User: The target is a Salinicoccus uracil-DNA glycosylase: MSPSKGGSASMLQRMPQDWVRAITPHISNPNALSALKCAVDTEYQNHTVFPQRSLIFHAFQRTPYRDVKVVILGQDPYPTPGHATGMAFSVPQNVKIARSLSNIFKERLNDVGIPVSSSGNLSHWADQGVLLLNTILTVRSGAANSHKSIGWQHIIDPVIEALNHKPHPIVYILWGGHAHAYEKRIDTSKHIVIKSSHPSPLGAYKSGAPFIGSKCFSRTNAALIRHGLTPIDWSN
The starting design is a 76-residue minibinder: MKLTPFEKAVLLYAAIKPLLSGDPEDPDDRAIIDLFNEVIEAEREVRRSRRNRRRRRRRLREAAEDFLEFMRDYLD

Computed backbone of the complex, before any changes:
């Protein structure tokens, strides 16, 4: 499809066409998308912004709409140079893993017996239908959450709505308060939500529903098997 | 109690600081430290100048609120 004059079609230009078809029925206002594109383009022109522009929609490139079985929500990309990949929690193979990801691998070992990895590249999960979805897709270098109000909800809200309409249940893994807030947008009569505290050392042992001990990996696979879906190989 | 957003940010950061690693390259810790440093810089600007004090106090409040909103991930 050719981009239209005025730029609104070109915000979605780097997004895979299967995703564009899935979310377009749920986009209520093309002007909001046009405003988002203008704001994001201005940010890349005037600031150092992550991830690099070609990776903004990387999670959608790795996990086609049809393939999505699991969603893990993140907040925004890492603001540290060299870290943001366009997929939540994932870092390039040669980058030292974040403490959150270290705890994720610790819980994975305790839950399903997979050894702790020195690589933070989670593309193997994404290739199996795990959508590693940040709800804010860009960030200024050194300024976490700097794009929280730039308008990414005008893409992300339609993504969640399109996922509500999938013909099979999706398992949502929601770590921490930001992700928990998205439960209200998920059709929980159909889809499965597994909640815990955030895997960061600041939250991983939080009382109530701690991340450590949550067994989110085996619980996800049990849910997938119950619904006739292939479980995830959580190695990376 | 009627704590300002700045006072809440300072108390929260003091509570979590012992849990931060000493590795300045850890992206989780770096994000928290950078965002809190923006709070501190905004506070220094309020103290350095009486000119434009209302605008500078608004900037401080906003920086503190941004930090607190970011930290909600770990508090909730």
């Amino acid at each position: 499809m050719s981009p239209s004059k005025g730029g609104s079609a070109s915000m979605l230009q780097r997004m895979p066409q299967d995703w564009v078809r899935a979310i377009t029925p749920h986009i209520s206002n093309p002007n909001a998308l046009s405003a988002l594109k203008c704001a994001v383009d201005t940010e890349y022109q005037n600031h150092t912004v992550f991830p690099q522009r070609s990776l903004i929609f990387h999670a959608f490139q790795r996990t086609p709409y049809r393939d999505v079985k699991v969603v893990i929500l993140g907040q925004d990309p890492y603001p540290t140079p060299g870290h943001a990949t366009g997929m939540a929690f994932s870092v390039p193979q040669n980058v030292k893993i974040a403490r959150s990801l270290s705890n994720i691998f610790k819980e994975r070992l305790n839950d399903v017996g997979i050894p702790v990895s020195s690589s933070g590249n989670l593309s193997h999960w994404a290739d199996q239908g795990v959508l590693l979805l940040n709800t804010i897709l860009t960030v200024r270098s050194g300024a976490a959450n700097s794009h929280k109000s730039i308008g990414w909800q005008h893409i992300i809200d339609p993504v969640i709505e399109a996922l509500n309409h999938k013909p099979h249940p999706i398992v949502y893994i929601l770590w921490g308060g930001h992700a928990h807030a998205y439960e209200k947008r998920i059709d929980t009569s159909k889809h499965i939500v597994i909640k815990s505290s955030h895997p960061s050392p600041l939250g991983a042992y939080k009382s109530g529903a701690p991340f450590i001990g949550s067994k989110c990996f085996s619980r996800t696979n049990a849910a997938l098997i119950r619904h006739g879906l292939t479980p995830i190989d959580w190695s990376n | 109690m009627k704590l300002t957003p700045f006072e809440k940010a300072v108390l929260l950061y003091a509570a979590i600081k012992p849990l931060l690693s000493g590795d300045p390259e850890d992206p989780d810790d770096r994000a928290i430290i950078d965002l809190f440093n923006e709070v501190i810089e905004a506070e220094r600007e309020v103290r350095r100048s009486r000119r434009n004090r209302r605008r500078r106090r608004r900037r401080l409040r906003e920086a503190a609120e941004d930090f607190l909103e970011f930290m909600r991930d770990y508090l909730d």
How does it sit?

Advisor: Every structure and outcome here is a model's prediction, with nothing measured in a lab. The binder's first helix touches target L202, and the following loop meets target K96 and R99. Its second helix starts against target Y78, H83 and S100, while its third runs past target N145, K148 and H198. This design is our initial reference.

User: What do binder mutations P27K and R30E do?

Advisor: In helix 2, P27 packs against target Y78, H83 and A98, while R30 grazes target T80. The variant is predicted to bind worse, with no reliable placement. Lysine may fit proline's niche poorly, though R30E could also be responsible.

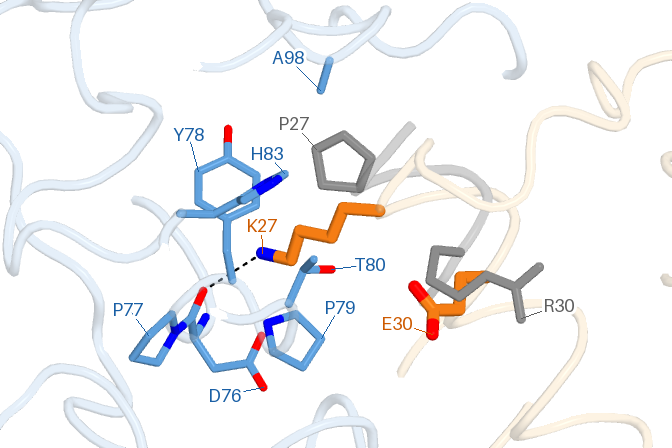
P27K and R30E near target Y78, T80 and H83, with old side chains gray, new ones orange and target residues blue. Each close-up shows one of several predicted models, with close polar atoms joined by dashes; the discussion ignores those that don't recur across predictions.

User: And D34L with D66E?

Advisor: D34 brushes target G142, and D66 in helix 3 forms a salt bridge with target K148. The pair is expected to hurt. Its pose is too uncertain to show why.

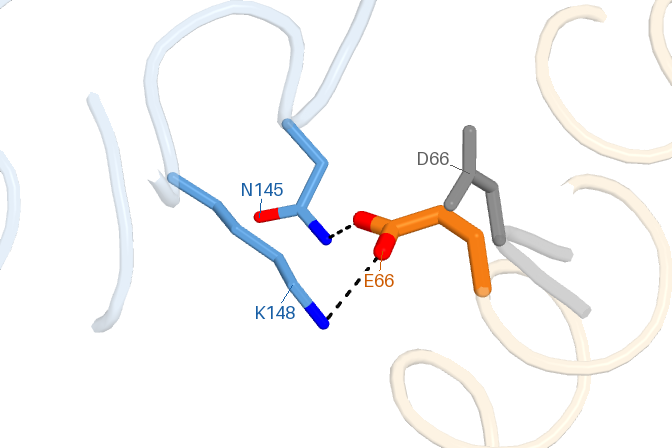
D66E beside target N145 and K148.

User: How about L19R, P27E, F70W and Y74M?

Advisor: L19 touches target R99 and L202, and P27 occupies its niche. In helix 3, F70 rests on target A144 and N145, and Y74 on target H198, S200 and L202. This variant is predicted to bind better and becomes the reference. R19 retains leucine's contacts, E27 hydrogen-bonds to target T80 and H83, W70 packs on target Q75 and N145, and M74 keeps only H198. The added hydrogen bonds may contribute, but no mutation is isolated.

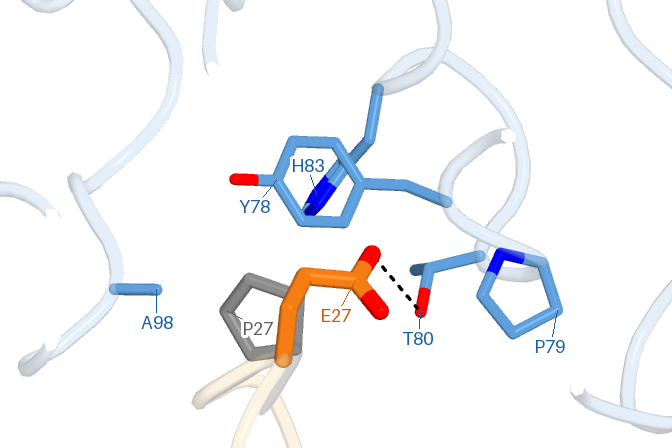
P27E among target Y78, T80, H83 and A98.

User: What about D28E and L35M?

Advisor: D28 hydrogen-bonds to target S100 and the R99 backbone; L35 skims target A144 and N145. Together they are expected to hurt. E28 keeps those bonds and M35 packs on N145, but binder D26 loses its hydrogen bond to R99 and M74 leaves target H198. Those losses may outweigh the gains.

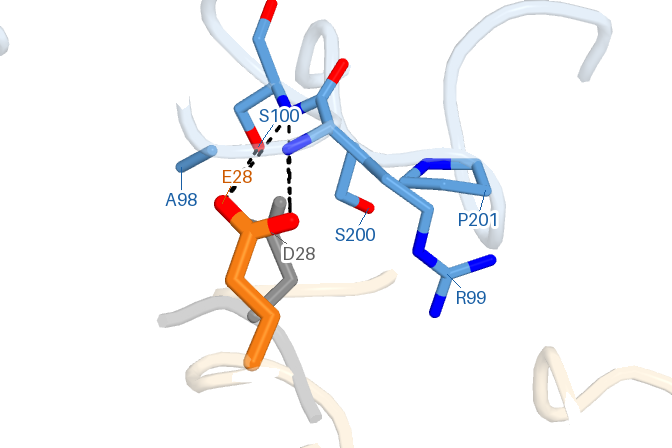
D28E beside target A98, R99 and S100.

User: Suppose we combine D34S, L35R, D66S and L75V?

Advisor: D34 packs on target G142, L35 lies by target A144, and D66 pairs with target K148. L75, ending helix 3, touches target L202 and K206. Predicted binding is far worse, and no dependable pose emerges to single out a cause.

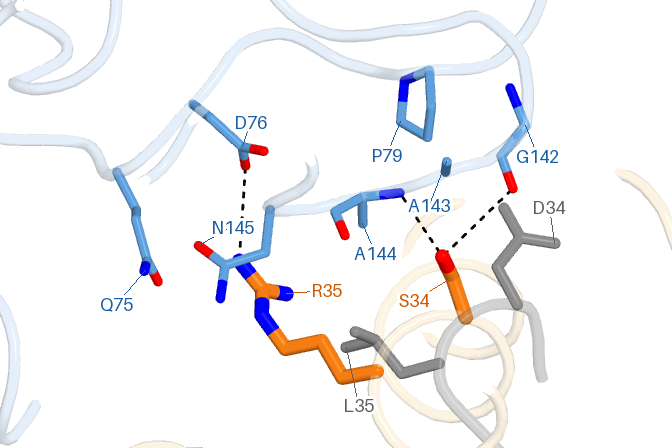
D34S and L35R near target G142, A144 and N145.

User: And L75V with E25L?

Advisor: Loop residue E25 only grazes target H83, while L75 leans on target L202. This pair is expected to hurt badly, leaving the placement unresolved. L75V recurs, so perhaps short, branched valine suits this helix end poorly.

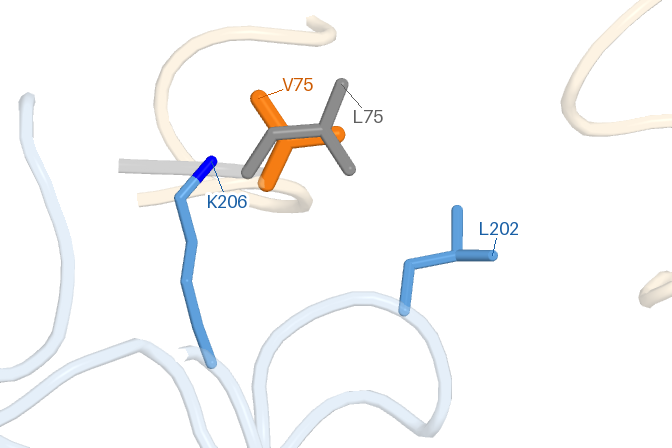
L75V near target L202 and K206.

User: What happens with E27V, D28E, D34N and D73G?

Advisor: E27 bonds to target T80 and H83, D28 to target R99 and S100. D34 touches target G142, and D73 in helix 3 meets target G177 and H178. The variant is predicted to bind better, making it the reference. V27 packs on target Y78, T80, H83 and A98, suggesting that nonpolar packing can replace hydrogen bonds there. E28 keeps its bonds, N34 bonds to G142's backbone, and G73 makes only faint contact. Binder W70 gains a hydrogen bond to target D76. D28E was in an unfavorable pair earlier, so its company seems to matter.

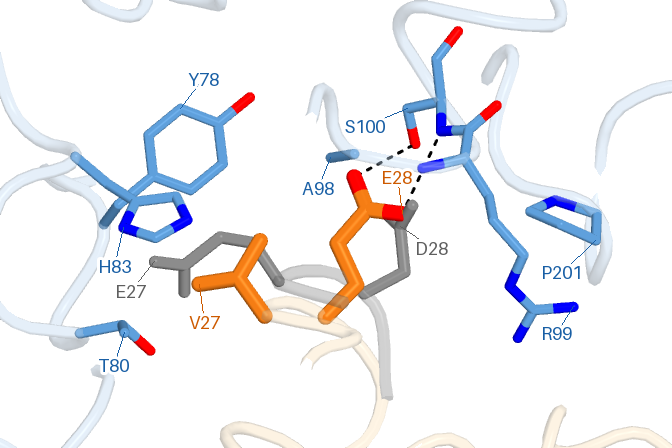
D28E and E27V near target Y78, H83, R99 and S100.

User: How do R19K, S21F, D26E and L35M fare?

Advisor: R19 bonds to the backbone of target P201 and L202. Loop residues S21 and D26 flank target R99, D26 through a salt bridge, and L35 brushes target A144. The variant is predicted to bind far worse and finds no convincing pose. Larger loop side chains might crowd R99.

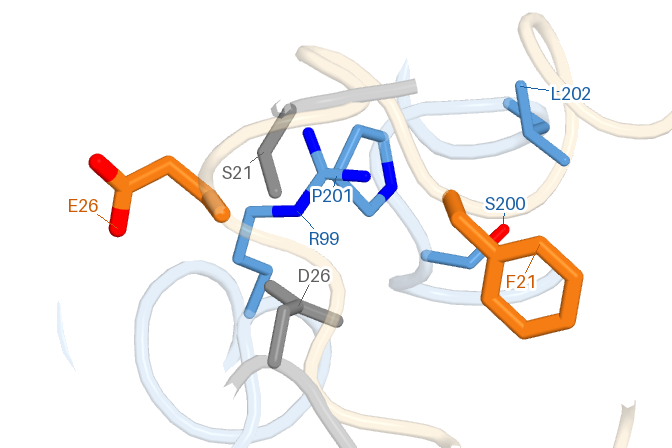
D26E and S21F, laid onto the earlier design's pose, near target R99 and L202.

User: What about R19S, E25W, D66Y and G73Y?

Advisor: R19 holds target P201 and L202, E25 has no lasting contact, D66 pairs with target K148, and G73 lies near target G177 and H178. These are expected to hurt greatly. Without a trustworthy pose, crowding by the new aromatic rings is only a guess.

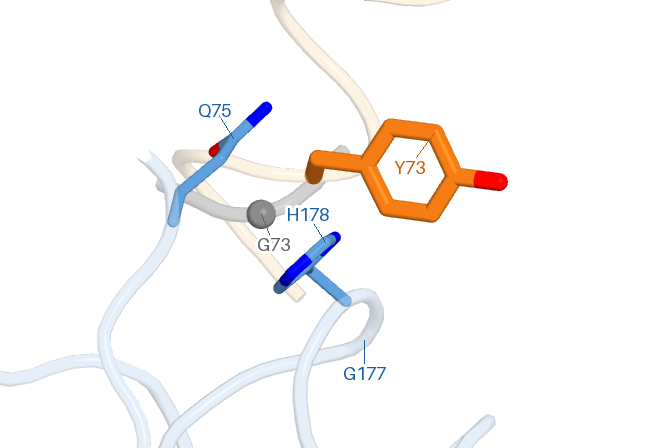
G73Y near target Q75, G177 and H178.

User: And R19K, E69D, L75Q and D76E?

Advisor: R19 and L75 both touch target L202. E69 in helix 3 forms a salt bridge with target K148, as does the binder's terminal D76 with target K206. Predicted binding is about the same, so the reference stays. K19 and Q75 still pack on L202, but those salt bridges and R19's hydrogen bonds disappear. New contacts from binder R72 to target G177 may compensate.

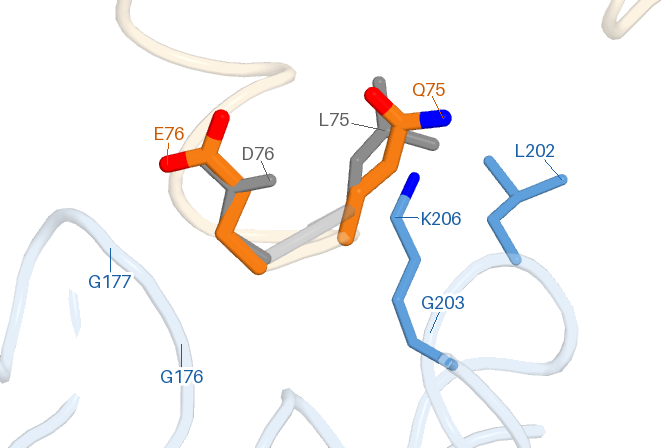
D76E and L75Q near target G177, L202 and K206.

User: What of L20Y, E25L, E28Y and D76E?

Advisor: In the loop, L20 skims target R99 and E25 is free. E28 bonds to target R99 and S100, and binder D76 pairs with target K206. The set is predicted to bind much worse, with no clear docking position. Tyrosine plausibly cannot replace E28's compact carboxylate, though other mutations confound this.

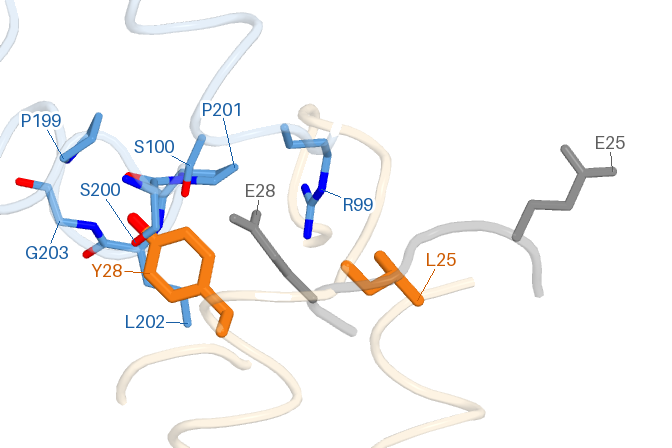
E28Y and E25L, laid onto the earlier design's pose, near target R99, S100 and P201.

User: And L35M with D66S?

Advisor: L35 barely reaches target A144, and D66 has its salt bridge to target K148. The pair is expected to help and is carried forward. M35 packs on A144, while S66 hydrogen-bonds to target N145 and still touches K148. Binder M74 gains a backbone bond to target G203. Closer fit may repay the lost charge pair, although both mutations also appeared in unfavorable combinations.

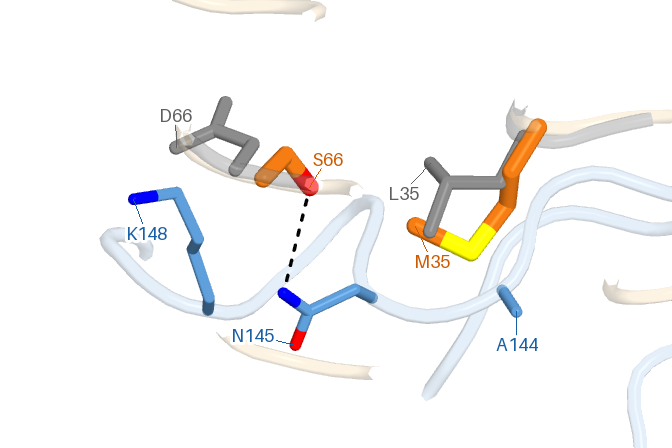
D66S and L35M beside target A144, N145 and K148.

User: How about V27S, E28Y, N34T and E69R?

Advisor: V27 packs by target Y78, E28 bonds to target S100, N34 to target G142, and E69 pairs with target K148. Binding is predicted to be far worse, and the pose is uncertain. E28Y is again a suspect, and R69 could repel K148.

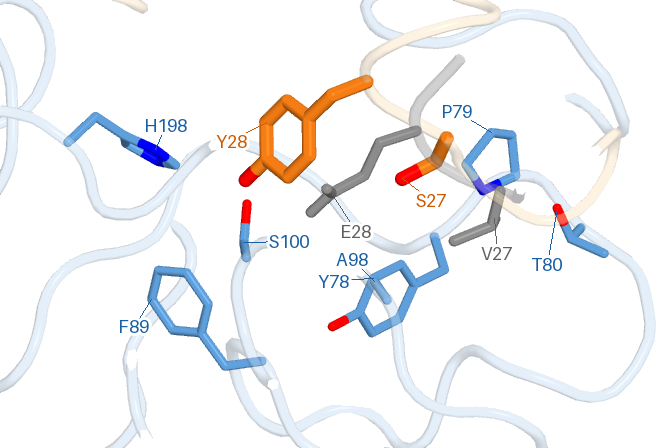
E28Y and V27S near target Y78, A98 and S100.

User: What do K8E and E69Q do?

Advisor: K8 in helix 1 has no steady target contact, whereas E69 pairs with target K148. This variant is predicted to bind better and takes over as the reference. E8 stays free and Q69 only grazes K148. Binder D26 gains a salt bridge to target K96, while N34 loses its bond to target G142. These contacts don't clearly explain the gain.

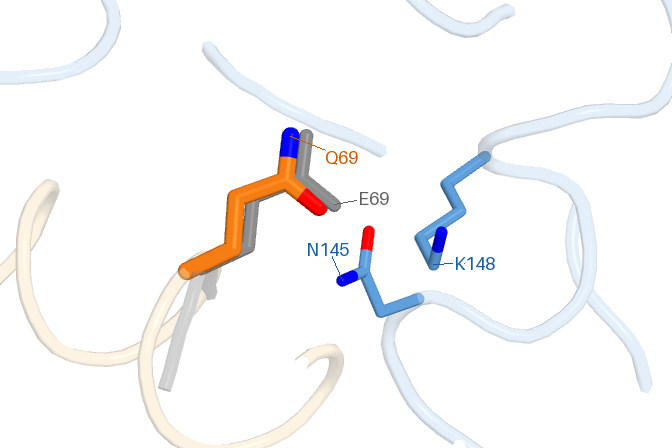
E69Q near target N145 and K148.

User: And K2R with W70R?

Advisor: K2, near the N-terminus, makes no stable contact. W70 packs on target Q75, A144 and N145 and bonds to target D76. The pair is expected to hurt, so the reference stands. R2 remains free. R70 bonds to Q75 and forms a salt bridge with target D76 but loses A144 and N145, suggesting that a broad ring matters more here than charge.

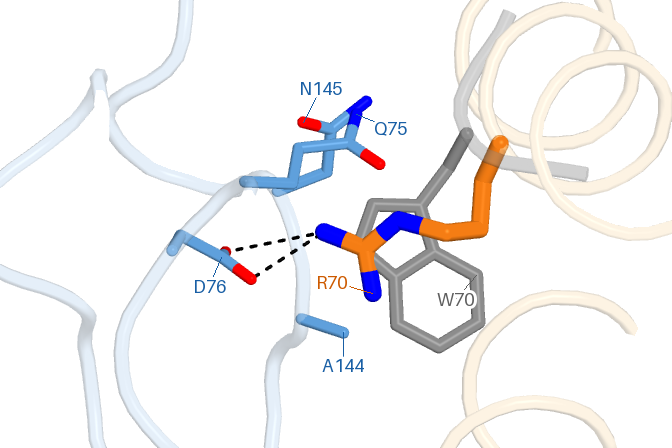
W70R among target Q75, D76, A144 and N145.

User: Which design is best overall?

Advisor: The one carrying L19R, P27V, D28E, D34N, L35M, D66S, F70W, D73G and Y74M, plus K8E and E69Q. It has a confidently modelled interface and is predicted to bind far better than the start: MKLTPFEEAVLLYAAIKPRLSGDPEDVEDRAIINMFNEVIEAEREVRRSRRNRRRRRRRLREAAESFLQWMRGMLD

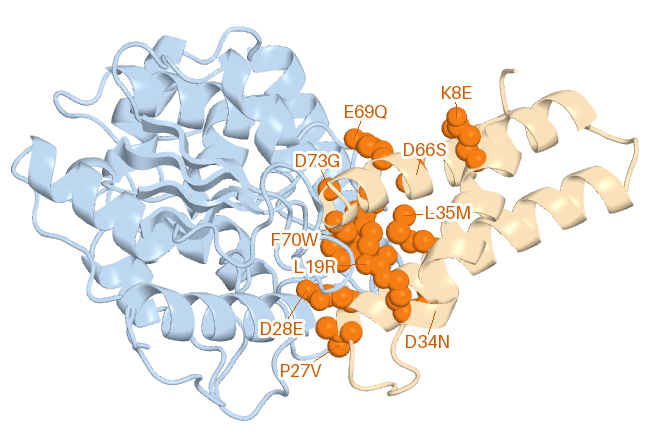
The final complex, with the target pale blue, the binder pale orange and side chains that differ from the start as orange spheres.

User: So what does this target want?

Advisor: The predictions favor acidic binder residues at 23, 26 and 29 facing target K96 and R99, and a carboxylate at 28 for target S100. They favor valine at 27 against target Y78 and H83, and tryptophan at 70, methionine at 35 and serine at 66 around target A144 and N145. Binder I16, R19 and L75 cover target L202, with M74 bonding to the target backbone nearby. Salt bridges to target K148 appear dispensable.

They disfavor arginine at 70 and, more tentatively, tyrosine at 28, valine at 75 and bulky hydrophobic residues in the loop. Every variant combines mutations, so these single-position preferences remain inferences.